# Shaping a minibinder against the ribosomal silencing factor RsfS

The starting design is a 71-residue helical minibinder that rests its third and fourth helices against bacterial RsfS.

Target sequence: MKDKSFKIIENSLEDIKALDTKVLNLQKLNTFTDTLLITSGSSSTHMSAISDRVIDDLKKNKIPIQSVQGKNSSDWILLDLGNIVINIMSVSARQYYDLESLWDDSLA

Starting design: SPAIMEAVGDLFEALEKGESLREVIEGTGLSRADQLEAIREAMIILLLSGKSSLEDMKKVADLLAEYRREQ

The predicted pose of the binder on its target:
């Protein structure tokens, strides 16, 4: 993905020290969303800070955000940009739900 | 698989009605492997839609995690 939004998000996450960012390019799956991004915060406060930083940086660059869910959550915050969906998860929730393995046929 | 996709639809209907996802998927009569595949497909669709509520996503994600631990 050569999206300006993606580069802004990448820089935001790096600056706020988000943990273990993983990017799934889903364009080949003929889906509504081109990119699924999963990252982690070390605490609910850090997760909130990650969310706020990404939102602020996107707003400064005039990139619209379609929805934000789970802002008060201690385990899962979701930012929907349309073509990019950002999942900010606690380390424990990320391990428990293991969303990254959904595209791993070994589980079937 | 038409049977698996029908079960996916049943899961989405259960989410709308607030019904137990486990009871619905177990009521399909599918094999355990096909039930897991339907739950997995539902989760993928929800993640990629961008418009589903986080509450619904958590319900399906919880069921998926439970099924994985029972294997």
């Amino acid at each position: 993905m050569k999206d300006k939004s993606f580069k802004i998000i990448e820089n935001s996450l790096e600056d706020i020290k988000a943990l273990d960012t993983k990017v799934l390019n889903l364009q080949k799956l003929n889906t509504f969303t081109d990119t699924l991004l999963i990252t982690s915060g070390s605490s609910s406060t850090h997760m909130s800070a990650i969310s706020d930083r990404v939102i602020d940086d996107l707003k400064k660059n005039k990139i619209p955000i379609q929805s934000v869910q789970g802002k008060n959550s201690s385990d899962w915050i979701l930012l929907d940009l349309g073509n990019i969906v950002i999942n900010i998860m606690s380390v424990s929730a990320r391990q428990y739900y293991d969303l990254e393995s959904l595209w791993d046929d070994s589980l079937a | 698989s038409p049977a698996i996709m029908e079960a996916v639809g049943d899961l989405f209907e259960a989410l709308e009605k607030g019904e137990s996802l486990r009871e619905v998927i177990e009521g399909t009569g599918l094999s355990r492997a096909d039930q897991l595949e339907a739950i997995r497909e539902a989760m993928i669709i929800l993640l990629l839609s961008g418009k589903s509520s986080l509450e619904d996503m958590k319900k399906v994600a919880d069921l998926l995690a439970e099924y994985r631990r029972e294997q």

The binder's helix 3 lays M43, I44, L47 and L48 across a hydrophobic patch formed by the target's L26, L99, L102 and W103. On helix 4, L54 and M57 pack around the target's W76, while A61 and A65 face its Y97 and Y96. Polar links from binder R40, K58, D62 and R68 border these contacts. All structures and outcomes here come from computational predictions assessed at the interface, not from measurements.

## A33R/A65V

Binder A33 has no steady contact with the target, and A65 packs against the target's Y96. The variant ranks better and becomes the running best. R33 also makes no steady contact, but V65 reaches both Y96 and Y97. A branched side chain covering more aromatic surface is the likelier source of the gain, though neither mutation is tested alone.

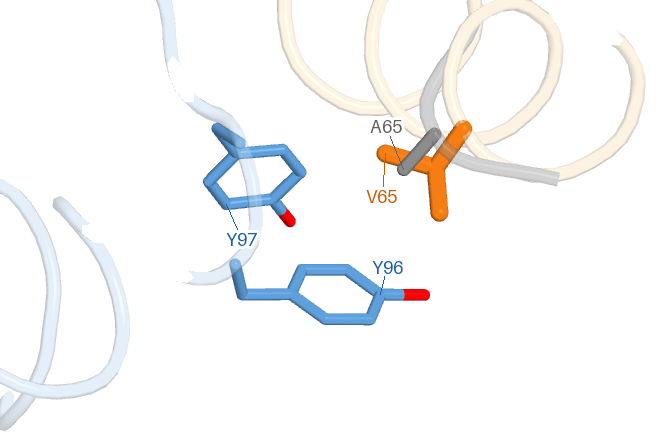
A65V beside target Y96 and Y97, with the old side chain in gray, the new one in orange and target residues in blue. Each close-up shows one of several predicted models, with close polar atoms joined by dashes; some don't hold up in repeat predictions, and the text doesn't count them.

## K58L/L64Y

Binder K58 forms a salt bridge with target D75 and lies against W76, while L64 only grazes target L102. This pair is predicted to be harmful. Y64 hydrogen-bonds to target S101 and packs on L102 and L107, and L58 meets W76 and Y97. However, the salt bridge is gone and binder L47 loses target W103, losses that may outweigh the added packing.

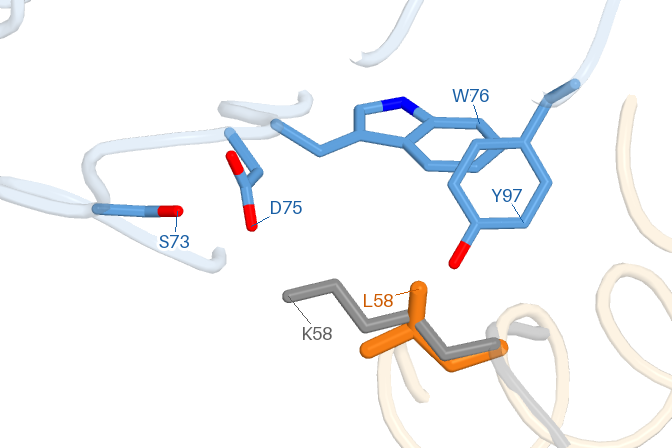
K58L with target S73, D75, W76 and Y97.

## L47A/K58I

Binder L47 sits against target L99 and W103, and K58 pairs with target D75. Changing both gives a poorer predicted binder. A47 keeps only W103, and I58 touches W76 without offering a charge. Binder K51 also loses its salt bridge to target D80. Thinner hydrophobic packing and lost charge pairing could both contribute.

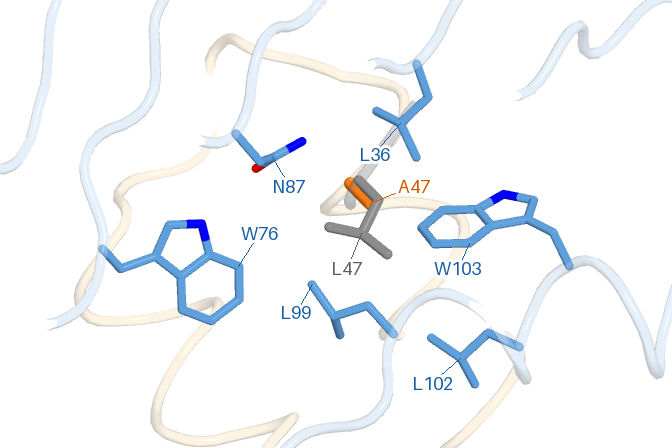
L47A among target W76, L99, L102 and W103.

## L64K/R69D

Binder L64 and R69 lightly brush the target's L102 and Y96, respectively. The variant ranks worse. K64 packs on L102 and hydrogen-bonds to target S101 and the Y97 backbone, while D69 makes no steady contact. Binder D62 and R68 lose their own bonds to Y97 and S101, so the lysine may merely replace existing links.

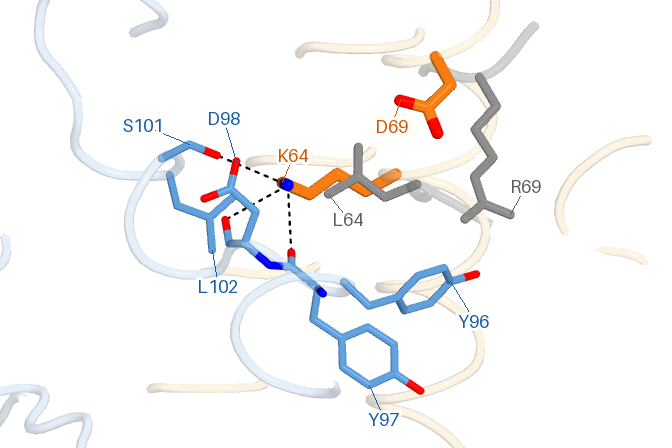
L64K/R69D near target Y96, Y97, S101 and L102.

## M57F/A61I

Binder M57 packs against target W76 and L78, and A61 against target Y97. The result is a far poorer predicted binder, for which no reliable placement on the target emerges. Both replacements are bulkier, so crowding is plausible, but there are no dependable contacts to confirm it.

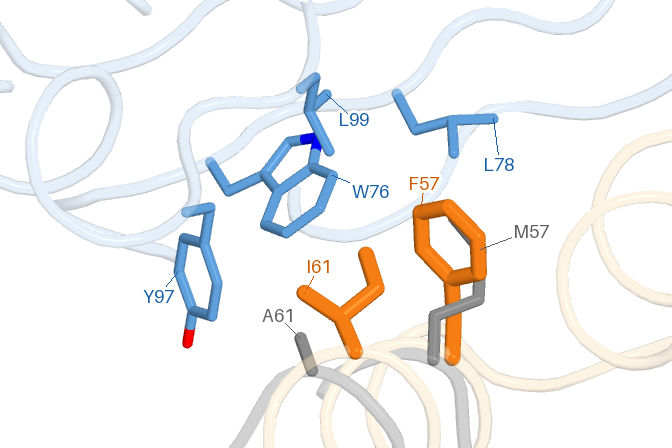
M57F/A61I with target W76, L78, Y97 and L99.

## L48V/A61G

In the running best, binder L48 touches target L26 and W103, and A61 rests on Y97. These mutations are predicted to be helpful, and both are carried forward. V48 keeps L26 and makes a backbone hydrogen bond to target T33, while G61 scarcely meets Y97. Smaller residues may let the helices settle more comfortably, although their separate effects are unknown.

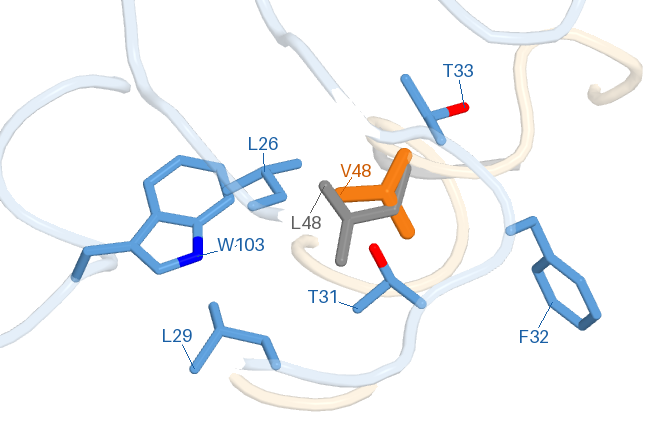
L48V beside target L26, T31, T33 and W103.

## M43K/R68Q

Binder M43 packs on target L102, and R68 hydrogen-bonds to target S101. The variant ranks far worse. K43 still touches L102 and bonds to the target's Y97 backbone, but Q68 has no steady partner. Binder D62 gains a bond to target Y96, while R40 loses L102 and V65 loses Y97. Placing a charge against a hydrophobic patch probably adds to the cost of these losses.

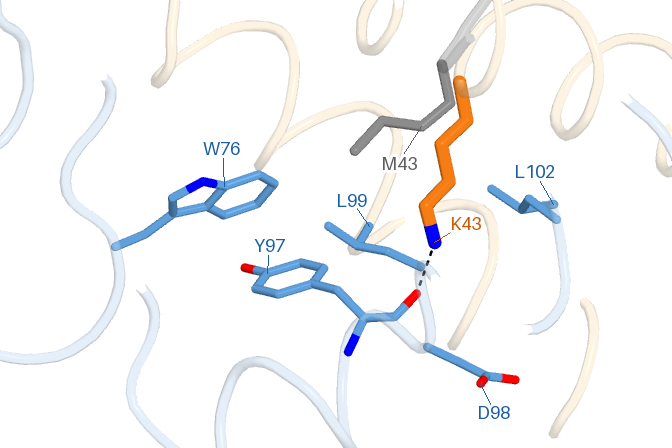
M43K with target Y97, D98, L99 and L102.

## M57I/K58P

Binder M57 spans target W76 and L78, next to the bridge from K58 to target D75. The pair is predicted to be harmful. I57 retains only W76, and P58 just skims Y97, although binder S52 and L54 pick up contact with target L78. Proline removes the salt bridge and lacks the backbone NH that a helix normally uses, either of which could matter.

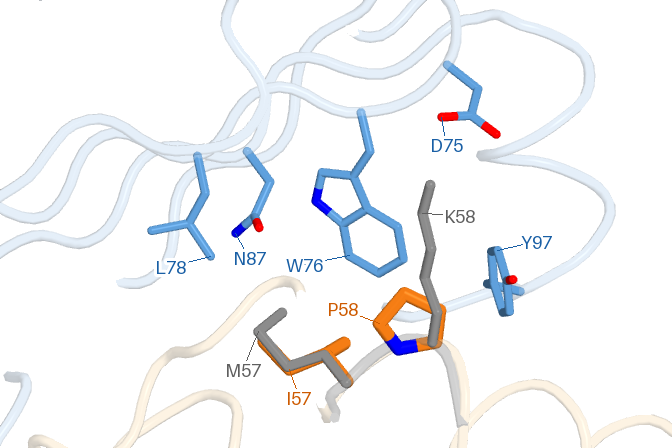
M57I/K58P near target D75, W76, L78 and Y97.

## S49F/L54K

Binder S49 lies at the fringe of target F32 and T33. L54 packs on target Q69 and W76, and makes a backbone hydrogen bond with Q69. This variant is a much poorer predicted binder. Yet F49 packs on F32, and K54 keeps the old contacts while adding hydrogen bonds to target S73 and the W76 backbone and a salt bridge to D75. Binder R40 does lose its bond to the target's L102 backbone. The new polar links may not repay the cost of stripping water from a lysine.

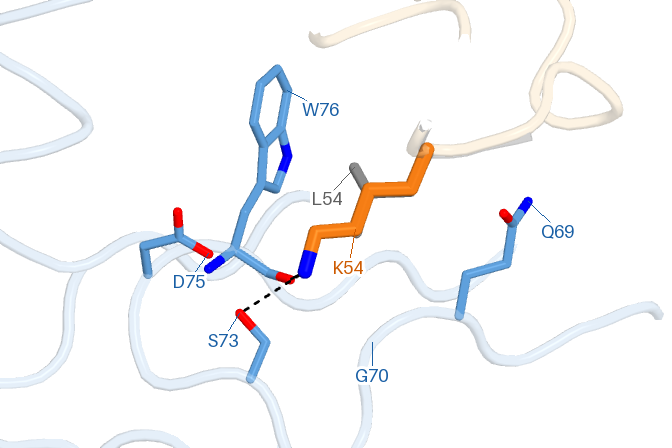
L54K among target Q69, S73, D75 and W76.

## I44M/V48I

Binder I44 packs against target L102 and W103, and V48 against L26. The change is predicted to be harmless but brings no clear gain, so the running best stands. M44 keeps both partners, while I48 adds W103 and lacks the backbone bond to target T33. This patch seems to tolerate modest exchanges among nonpolar side chains.

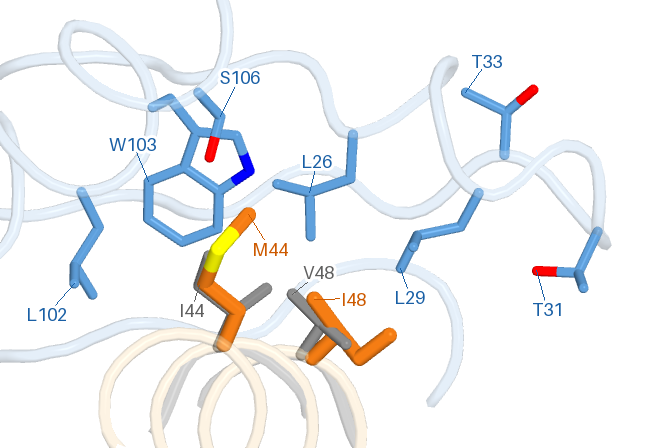
I44M/V48I with target L26, T33, L102 and W103.

## L46M/S52A

Binder L46 makes no steady target contact, and S52, in the loop before helix 4, forms a backbone hydrogen bond with target Q69. The variant ranks better and becomes the running best. M46 still has no steady contact, and A52 preserves the bond. Elsewhere, binder L54 gains target L78 and D62 bonds to target Y96. A subtle reseating may be responsible, since the mutated residues' own contacts do not explain the gain.

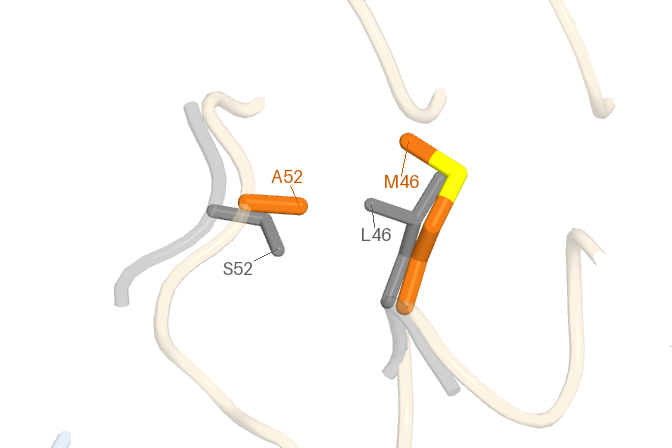
Close-up of S52A and L46M in the binder.

## I44M/L54F

Binder I44 touches target L102 and W103, while L54 now packs on Q69, W76 and L78. Together the mutations rank far worse. M44 holds its contacts, but F54 trades L78 for target G70. Binder M57 loses target W76, and D62 loses its bond to Y96. Because I44M was tolerated alongside V48I, suspicion falls on the phenylalanine, whose rigid ring may fit poorly here.

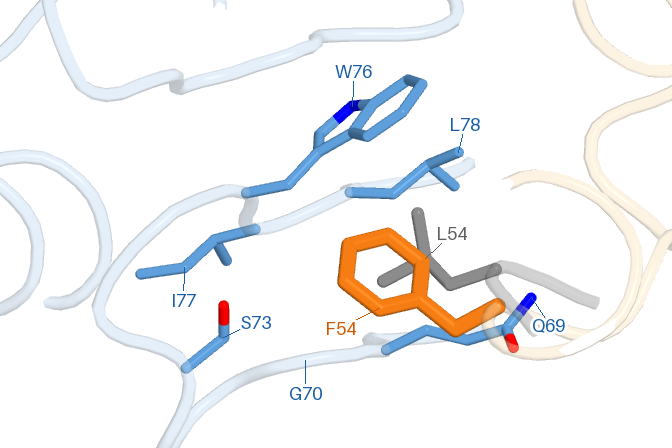
L54F beside target Q69, G70, W76 and L78.

## L54E/K58R

Binder L54 and K58 both lie against target W76, with K58 also bridging to D75. This combination is predicted to be very harmful. R58 retains both contacts and bonds to target S73. E54 also bonds to S73, but abandons the leucine's packing partners and brings a negative charge close to D75. Binder A52 loses its bond to target Q69, and L47 and M57 lose some packing. Repulsion and a disrupted hydrophobic cluster are the likely causes.

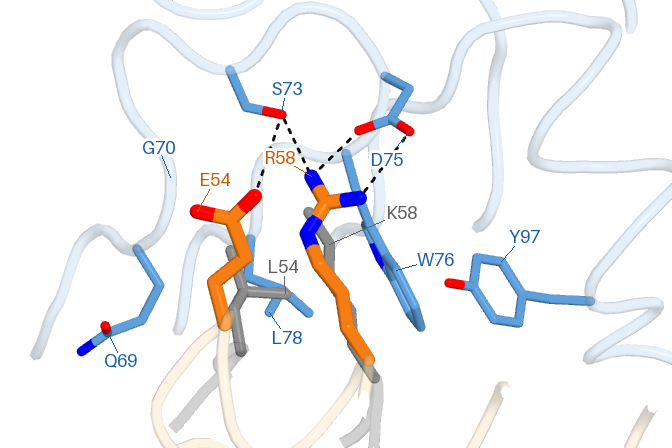
L54E/K58R with target Q69, S73, D75, W76 and L78.

## R40L/L47K

Binder R40 hydrogen-bonds to the backbone of target L102 and packs on L102 and L107, while L47 rests on target W76 and L99. The variant ranks far worse, and the prediction cannot place it confidently. Leucine cannot supply the arginine's side-chain hydrogen bond, and lysine would put a charge into a nonpolar site. Either might destabilize the complex.

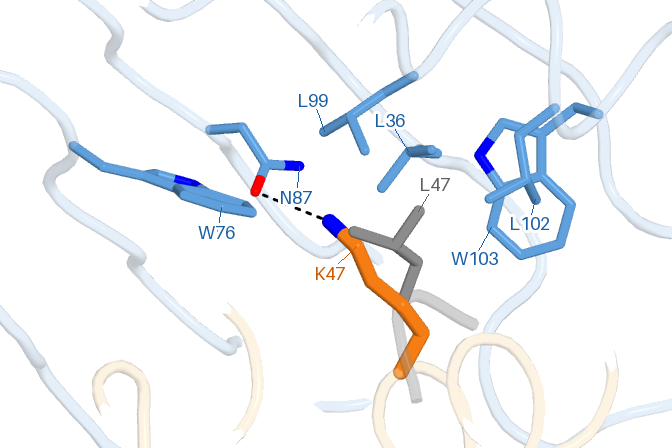
L47K among target W76, L99, L102 and W103.

## G27E/E37R

Binder G27, in helix 2, has no steady target contact, and E37 only grazes target L107. The variant ranks about level with the running best and is not kept. E27 gains no steady partner, and R37 merely brushes target A108. These positions are probably too peripheral for their charges to matter much.

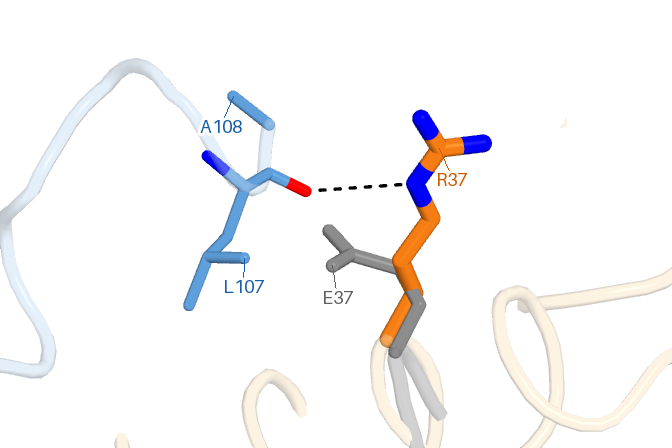
E37R near target L107 and A108.

## I44Y/G61M

Binder I44 packs on target L102 and W103, and G61 makes only glancing contact with Y97. The outcome is a far poorer predicted binder. Y44 exchanges L102 for target L29. M61 packs on target Y97 and L99, but binder D62 and V65 both lose Y97. As with A61I, a larger residue at 61 may crowd this tyrosine, though Y44 could share the blame.

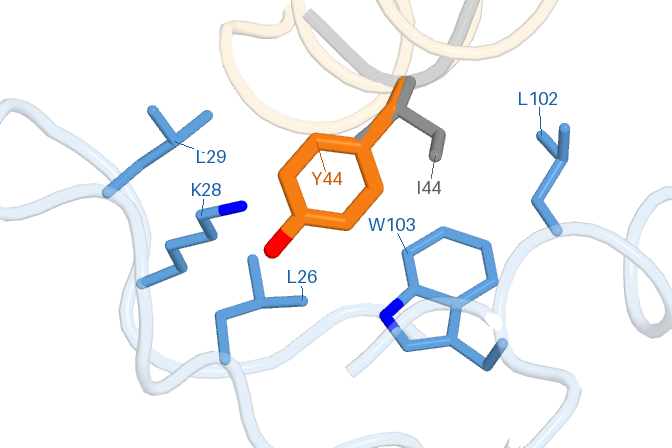
I44Y with target L26, L29, L102 and W103.

## The final design

The overall best carries A33R/L46M/L48V/S52A/A61G/A65V. It ranks far better than the starting design, and its interface is predicted with confidence.

Final sequence: SPAIMEAVGDLFEALEKGESLREVIEGTGLSRRDQLEAIREAMIIMLVSGKASLEDMKKVGDLLVEYRREQ

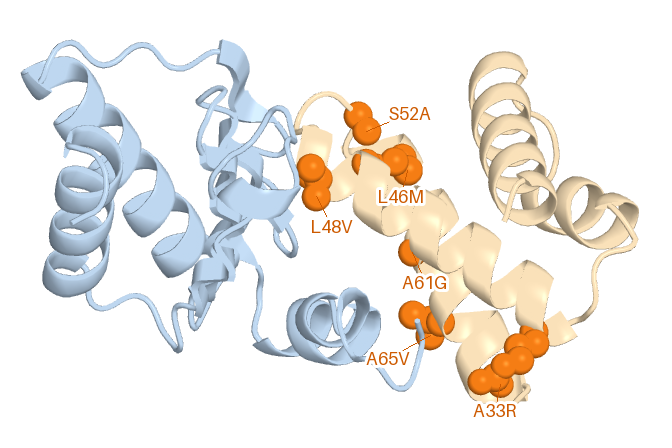
The final complex, with the target in pale blue, the binder in pale orange and side chains that differ from the start as orange spheres.

## What RsfS wants from a binder

The predictions favor a nonpolar core of moderately sized side chains. Binder M43, I44, L47 and V48 cover the target's L26, L99 and L102/W103 patch, with some tolerance for methionine at 44 and isoleucine at 48. Binder L54 and M57 pack against target W76 and L78, and every variant replacing either ranks worse. Facing the target's Y96 and Y97, the favored arrangement is a very small residue at binder position 61 and valine at 65.

Around this core, the predictions favor keeping the polar links: binder R40 to the target's L102 backbone, K51 to Q66 and D80, K58 to D75, D62 to Y96 and Y97, and R68 to S101, along with backbone bonds to target T33 and Q69.

They disfavor charges at binder positions 43, 47 and 54, aromatic rings at 44, 54 and 57, bulk at 61, and loss of the positive charge at 58. Because the mutations come in pairs, each of these lessons is an inference. Extra contacts alone are a poor guide, as several variants add them while disturbing those already in place.